Student: A tryptophan stands out on a helix of this target, a stress-response A/B barrel domain-containing protein. What should a binder place around it?

The target sequence is MYRVTSLLHLMDGTDQLTRTATVTLLRSSAANIGAHRVLIEPTLPGVRNGGDILIHLQFDDVNHWNSVRSAFAAAVSAPVVQHIDQVEYEPGSLGVGADPSASVYRALLLSVTPGTSAELVRRFETELLRMPQFIESMSSWQLSEVLVAQGSSAWTHVWEQEFTDIDGLSGPYLAHPVHWAYVDKWFDPESPECIVRDRVCHSFCALDGALIGQVITGLTA

The starting minibinder, 89 residues long, is SEEEARARRFQEYLEEFFEAFLDGFAKHKKYRALAGSSPEAARKLQALIARKNELYALVKQLVENRKSDEKMAPVMATMRRVYAKIKAL

Computed backbone of the complex, before any changes:
Amino acid sequence: MYRVTSLLHLMDGTDQLTRTATVTLLRSSAANIGAHRVLIEPTLPGVRNGGDILIHLQFDDVNHWNSVRSAFAAAVSAPVVQHIDQVEYEPGSLGVGADPSASVYRALLLSVTPGTSAELVRRFETELLRMPQFIESMSSWQLSEVLVAQGSSAWTHVWEQEFTDIDGLSGPYLAHPVHWAYVDKWFDPESPECIVRDRVCHSFCALDGALIGQVITGLTA
Amino acid sequence: SEEEARARRFQEYLEEFFEAFLDGFAKHKKYRALAGSSPEAARKLQALIARKNELYALVKQLVENRKSDEKMAPVMATMRRVYAKIKAL
Repeated sequence: MYRVTSLLHLMDGTDQLTRTATVTLLRSSAANIGAHRVLIEPTLPGVRNGGDILIHLQFDDVNHWNSVRSAFAAAVSAPVVQHIDQVEYEPGSLGVGADPSASVYRALLLSVTPGTSAELVRRFETELLRMPQFIESMSSWQLSEVLVAQGSSAWTHVWEQEFTDIDGLSGPYLAHPVHWAYVDKWFDPESPECIVRDRVCHSFCALDGALIGQVITGLTA
Repeated sequence: SEEEARARRFQEYLEEFFEAFLDGFAKHKKYRALAGSSPEAARKLQALIARKNELYALVKQLVENRKSDEKMAPVMATMRRVYAKIKAL
């Protein structure tokens, strides 16, 4: 599997009608691309460097993406689009919570400082992955290494989560003491353990049914 | 038993410690806003930063003790109450 996540930053002052028309046009263009899974939504209030439109595409493999990459690039190059943060990646191991309902998709694009040892990066990844089991509102999570980065930083990881609702992201997750235990020290520039560069893209949008959280359909015949 | 009494005293210590952390957190936000205007505010901010870094290790230890000891449920309940108070700030 191969994934592309793009955060489109529209020109300042773009009105709501133009934003809506842009999303509609992008969805029409995506129908011709033929990705296996498509999410194209305006971002919700509260994103940080998260853009105005979140795009998530899933392909069978990189060859499929390469066959449509130029068409996608053309579709997102409209004059109203000021800046794009984008990652291409193969998905990491999927975690699934007890409640499979998903109404919010969140992506965090982050960059680990170049030259950080592989051992320290693996510890960071391991600690991030310990946290979700304590968050009842997190229905799925996936930490992936970035293969191709574009935009305002050299993105190294994309941290994806799905939540049962927006309050579950903004309340229980971000301020939870477990988040302090396993996450904040890696991102806090005042922490001696900080390895994540200070520019991140924290983006989220509405979701109608699981995108990354796949129900294991182990129905036996 | 003496084990149960020790566990209760430890739980009370954690609650007091987390209340001090909430106060320090509120002061940290205040001093971060003021630090450019006063050498005293800057020194207090550095002290709060050092305390914050020590608290990261403590919170991690408490969470990991829950994973290794089924009797940590009251500790996790205390942390949830702290979370509710932080959300209210």

Tutor: That is the target's Trp180, initially met by binder residues Phe21, Tyr56, Val82 and Ile86. The complexes are all modelled, so both structures and binding outcomes are predictions rather than measurements. Each candidate is made from the best design so far, the template, and compared with it.

Student: Is the interaction likely to be reinforced by Ile49→Leu + Lys87→Glu?

Tutor: No, likely undermined, and badly. In the template, Ile49 on helix 2 rests against the target's Glu190, while Lys87 on helix 3 has no lasting contact. The candidate cannot be placed reliably on the target, and neither mutation can be singled out.

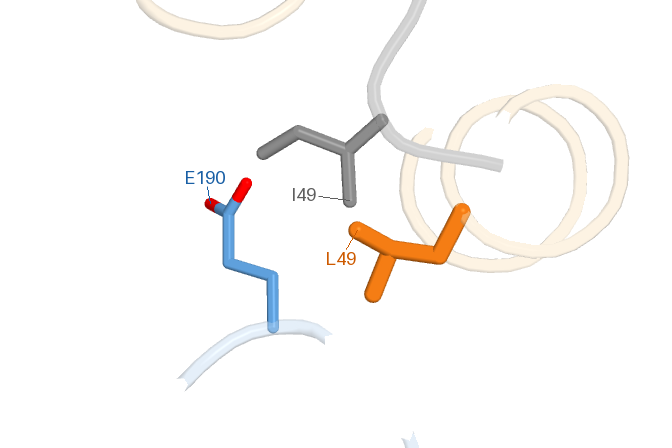
Ile49→Leu beside target Glu190, with the old side chain gray, the new one orange and the target's residues blue. Each close-up shows one of several predicted models, with close polar atoms joined by dashes; only those that persist from model to model count as bonds in the text.

Student: Would Phe18→Lys + Arg66→His be preferred over the template?

Tutor: Yes, it is predicted to bind far better, and it becomes the template. On helix 1, Phe18 only grazes the target's Trp180, whereas Lys18 lies against both Pro177 and Trp180. In a binder loop, Arg66 has no regular partner, but His66 meets the target's Phe134. Lysine's long hydrocarbon stem and histidine's ring plausibly suit these surfaces, though the credit cannot be divided. The gain comes despite binder Tyr56 leaving Asp184 and Ile86 leaving Trp180.

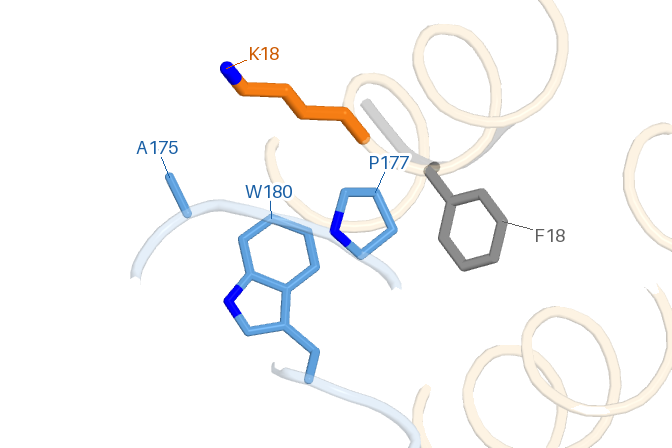
Phe18→Lys with target Ala175, Pro177 and Trp180, the old binder laid onto the new pose.

Student: Would Phe17→Leu + Pro74→Ala help or hurt?

Tutor: Hurt, by the prediction. Phe17 on helix 1 touches the target's Pro177 and leucine does not; position 74 on helix 3 has no steady contact either way. The binder shifts, gaining contacts with target Pro192 and Asp184 but parting its Val63 from Phe134. This pair alone cannot show which mutation is responsible.

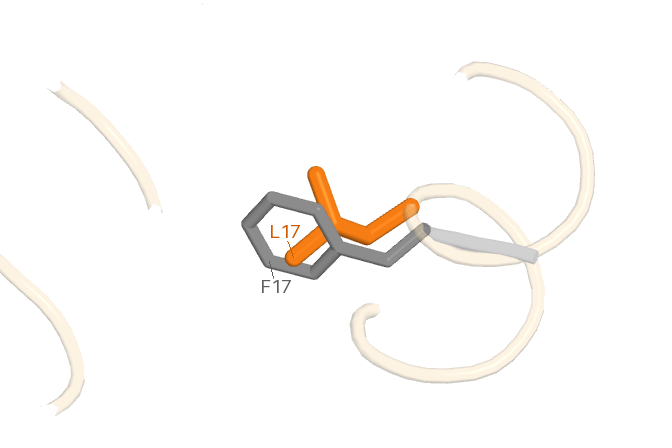
Phe17→Leu, the old binder laid onto the new pose, with no target residue near enough to draw.

Student: Gain, loss or no change from Lys60→Leu + Glu64→His?

Tutor: A large predicted loss. On helix 2, Lys60 forms a salt bridge with the target's Glu127 and leans on Tyr182, though it sits near the like-charged Lys185. Binder Glu64 brushes Arg130 and Tyr182. Replacing both charged residues leaves no trustworthy arrangement, so there are no new contacts to interpret.

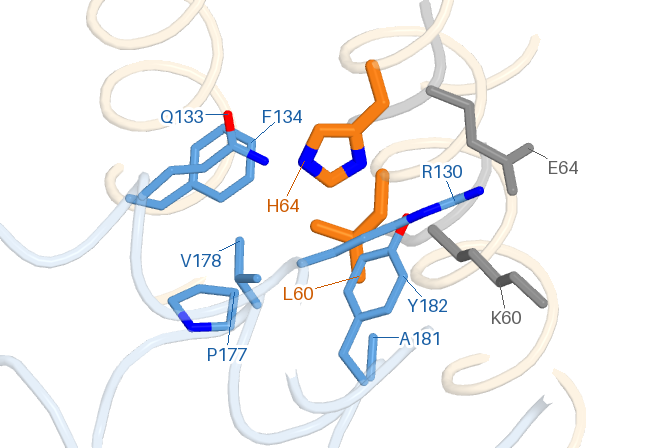
Lys60→Leu + Glu64→His laid onto the earlier pose, with target Arg130, Gln133, Phe134, Pro177, Val178, Ala181 and Tyr182.

Student: So if I introduce Pro74→Ala alone, does binding go down?

Tutor: Yes, predicted binding drops sharply. Neither side chain engages the target, and binder Tyr56 merely trades Ala181 for Asp184, so the contacts explain little. Proline restricts the backbone and may help set the shape of helix 3.

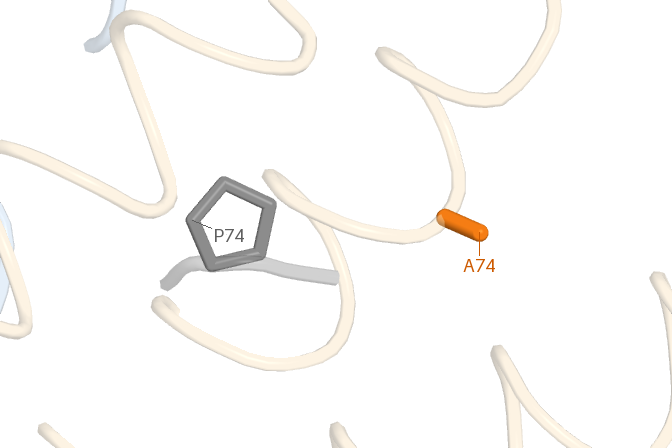
Pro74→Ala, the old binder laid onto the new pose, with no target residue in drawing range.

Student: True or false: Asn53→Gln would boost affinity.

Tutor: False; computed affinity falls a long way. Asn53 on helix 2 hydrogen-bonds to the backbone of the target's Glu190. Glutamine loses that bond and rests on Pro192 instead. It has the same amide, but one extra methylene probably carries that group past its partner.

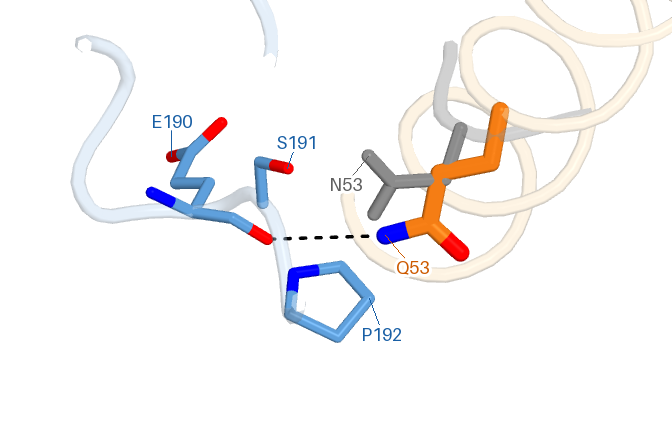
Asn53→Gln with target Glu190, Ser191 and Pro192.

Student: Is Lys18→Tyr + Phe25→Ala likely to reinforce the interaction?

Tutor: No, it is likely to undermine it severely. Both helix 1 residues touch the target's Trp180 in the template. The candidate sits differently: Tyr18 meets target Arg48 and Leu174 and hydrogen-bonds to His202, while Ala25 makes a backbone hydrogen bond with Asp198. These new contacts apparently cannot replace the fit around the tryptophan.

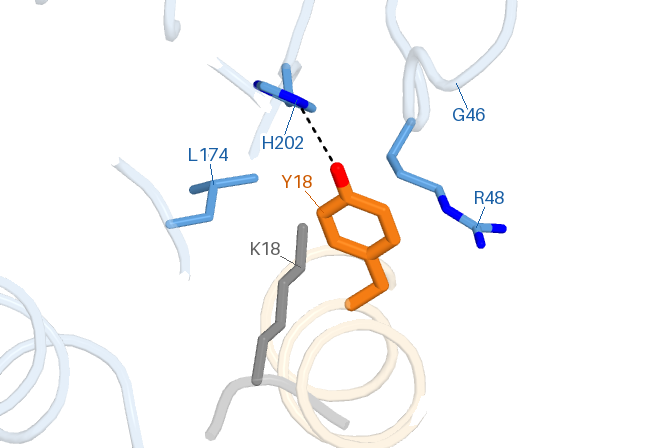
Lys18→Tyr with target Gly46, Arg48, Leu174 and His202, the old binder laid onto the new pose.

Student: Would Leu14→Asp be preferred for engaging the target?

Tutor: No, the template is expected to bind far better. Leu14 on helix 1 covers the target's Val178, whereas aspartate only skims Leu174. The binder shifts, with helix 1 reaching target Ala175, Arg48 and Phe187 while Tyr56 loses Trp180 and Ala181. A short, charged side chain is presumably a poor partner for nonpolar valine.

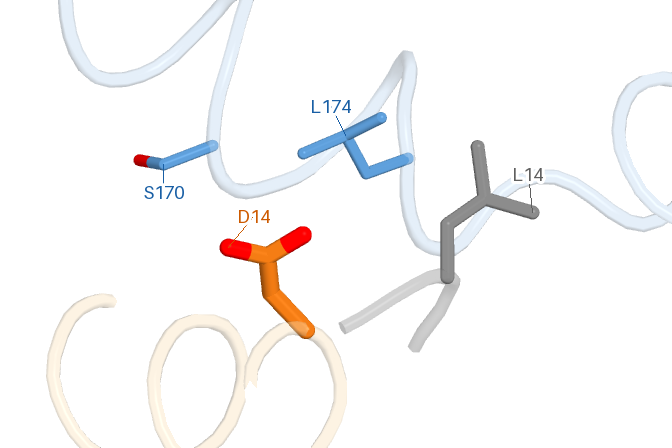
Leu14→Asp with target Ser170 and Leu174, the old binder laid onto the new pose.

Student: Does Tyr56→Phe + Val63→Leu help or hurt?

Tutor: It hurts greatly in the model. On helix 2, Tyr56 lies against target Trp180, Ala181 and Lys185 and hydrogen-bonds to Asp188, while Val63 fits against Phe134 and Tyr182. The candidate finds no dependable placement. Phenylalanine lacks the bonding hydroxyl and leucine adds bulk; either or both could matter.

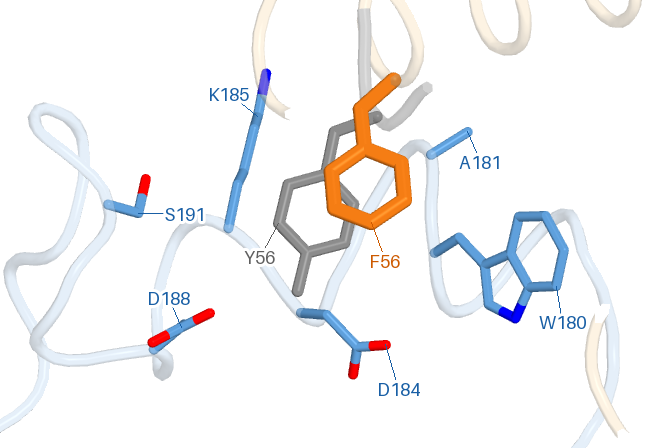
Tyr56→Phe with target Trp180, Ala181, Asp184, Lys185, Asp188 and Ser191.

Student: Gain, loss or no change from Lys18→Leu + Phe25→Tyr?

Tutor: A steep predicted loss. Both helix 1 positions let go of the target's Trp180, and position 18 also loses Pro177. The binder shifts and its Leu55 reaches Trp180, seemingly without making up the difference. A more hydrophobic residue at 18 thus does not guarantee packing.

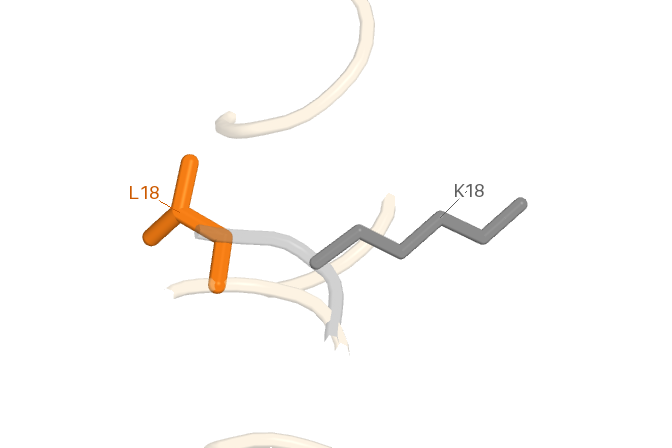
Lys18→Leu, the old binder laid onto the new pose, with no target residue close enough to show.

Student: If I introduce Phe21→Met + Glu64→Lys, does binding go down?

Tutor: Yes, it is predicted to drop heavily. Phe21 on helix 1 sets its ring against the target's Trp180, and Glu64 lies near the target's Arg130. The candidate's position is too uncertain to read. Losing the ring, bringing a positive charge toward arginine, or both might account for that.

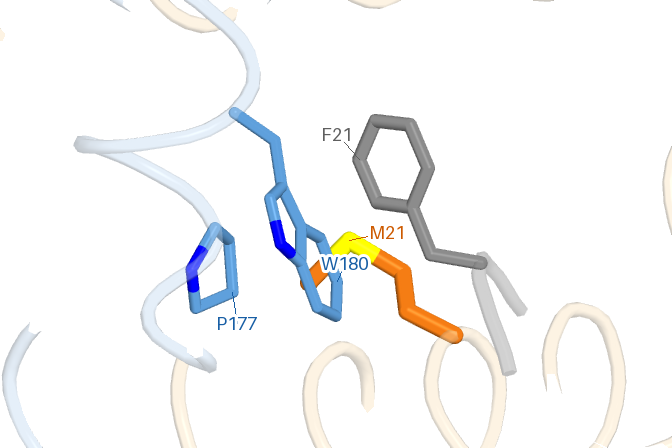
Phe21→Met laid onto the earlier pose, with target Pro177 and Trp180.

Student: True or false: Phe10→Leu would boost affinity.

Tutor: False; modelled affinity goes down. This helix 1 position touches the target's Phe134 with either side chain, and binder Leu14 even gains Pro177. No lost contact explains the result, although a broad ring may cover Phe134 better than leucine does.

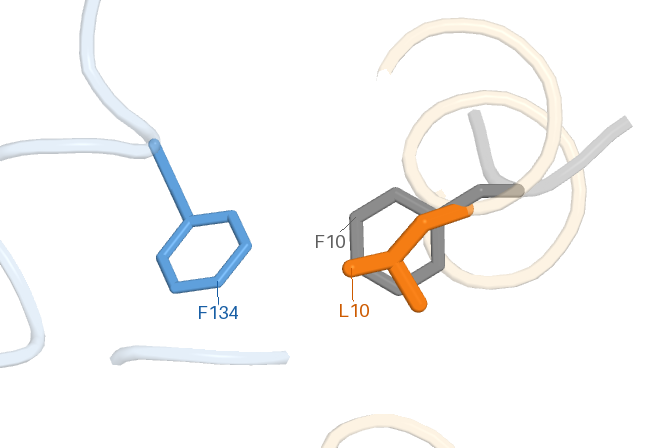
Phe10→Leu with target Phe134.

Student: Is the interaction likely to be reinforced by Leu14→Pro + Tyr56→Glu?

Tutor: No, likely much weakened. The mutations remove the leucine on target Val178 and the tyrosine spanning Trp180 and Asp188, and no convincing complex emerges. Proline could disrupt helix 1, while glutamate could be repelled by Asp188.

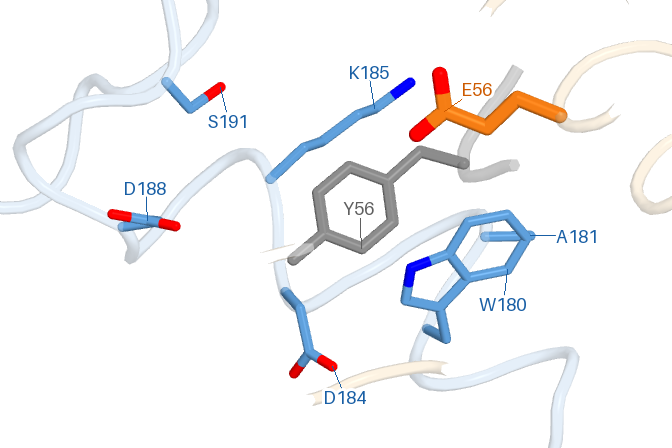
Tyr56→Glu with target Trp180, Ala181, Asp184, Lys185, Asp188 and Ser191.

Student: Would Phe17→Leu alone be preferred over the template?

Tutor: Yes, it is predicted to bind better, and it is carried forward. Position 17 gives up the target's Pro177 and gains nothing, so contacts do not explain the improvement. The single mutations do point to Pro74→Ala as the liability in the earlier pair.

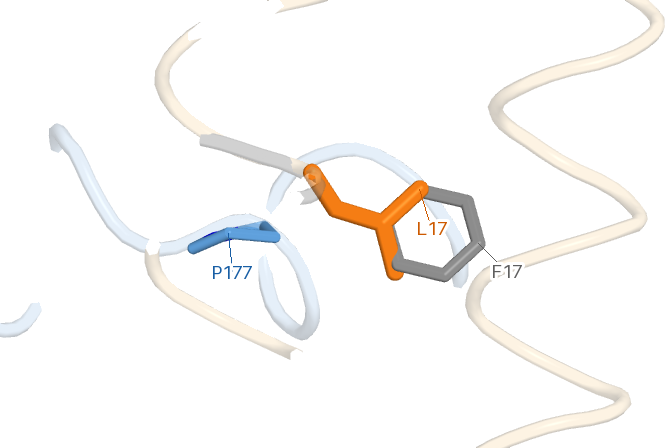
Phe17→Leu with target Pro177.

Student: Would Gly24→Leu + Lys60→Val help or hurt?

Tutor: Help, according to the prediction, and both join the template. Position 24 has no settled target contact before or after, though leucine may steady helix 1 better than glycine. Val60 keeps the target's Tyr182, giving up the Glu127 salt bridge but also the like charge beside Lys185. That trade may pay, yet leucine also removes the charge and fares badly alongside Glu64→His. Neither mutation here can take sole credit.

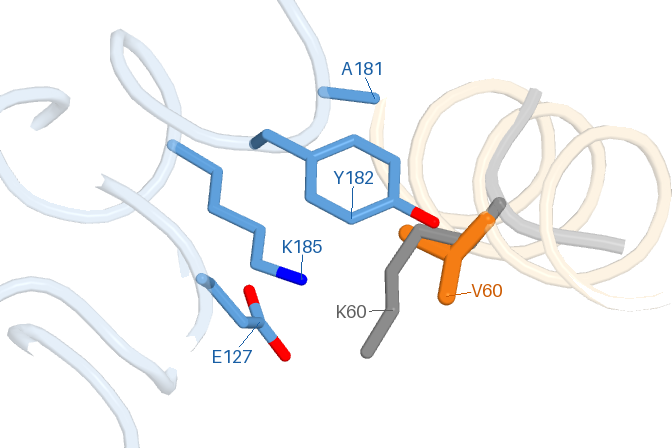
Lys60→Val with target Glu127, Ala181, Tyr182 and Lys185.

Student: Which design comes out best overall?

Tutor: The one carrying Phe17→Leu + Phe18→Lys + Gly24→Leu + Lys60→Val + Arg66→His. It is predicted to bind far better than the start, with a confidently modelled interface.

Its sequence is SEEEARARRFQEYLEELKEAFLDLFAKHKKYRALAGSSPEAARKLQALIARKNELYALVVQLVENHKSDEKMAPVMATMRRVYAKIKAL

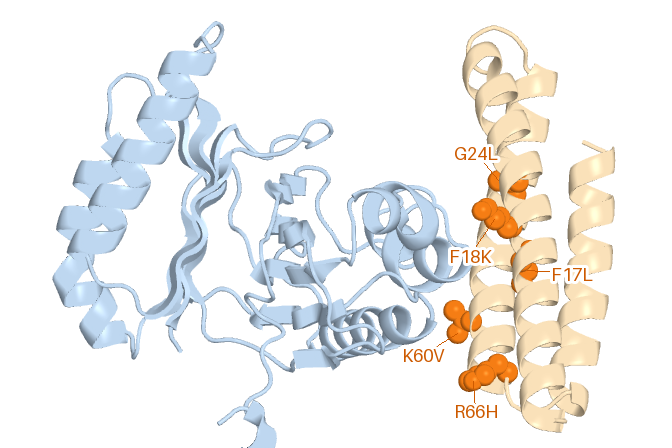
The final complex, with the target pale blue, the binder pale orange and side chains that differ from the start as orange spheres.

Student: So what does this target want from a binder?

Tutor: The predictions favor surrounding Trp180 with rings and hydrocarbon, supplied by binder Phe21, Leu22, Phe25, Tyr56 and the stem of Lys18, which also hydrogen-bonds to the backbone of target Ala175. Next door, the binder's aliphatic Leu14, Val59, Val60 and Val63 cover the patch around Val178 and Tyr182, while the rings of its Phe10 and His66 meet Phe134.

At the polar edges, they favor matched charge and exact reach. Binder Lys52 pairs with Asp188 and Glu190, Tyr56 bonds to Asp188, the short Asn53 bonds to the Glu190 backbone, and Glu64 pairs with Arg130.

They disfavor aspartate at binder position 14, a longer amide at 53, leucine for the ring at 10, and alanine for Pro74, even though it lies outside the interface. Paired mutations also caution against disturbing the residues around Trp180, however conservative the swap looks.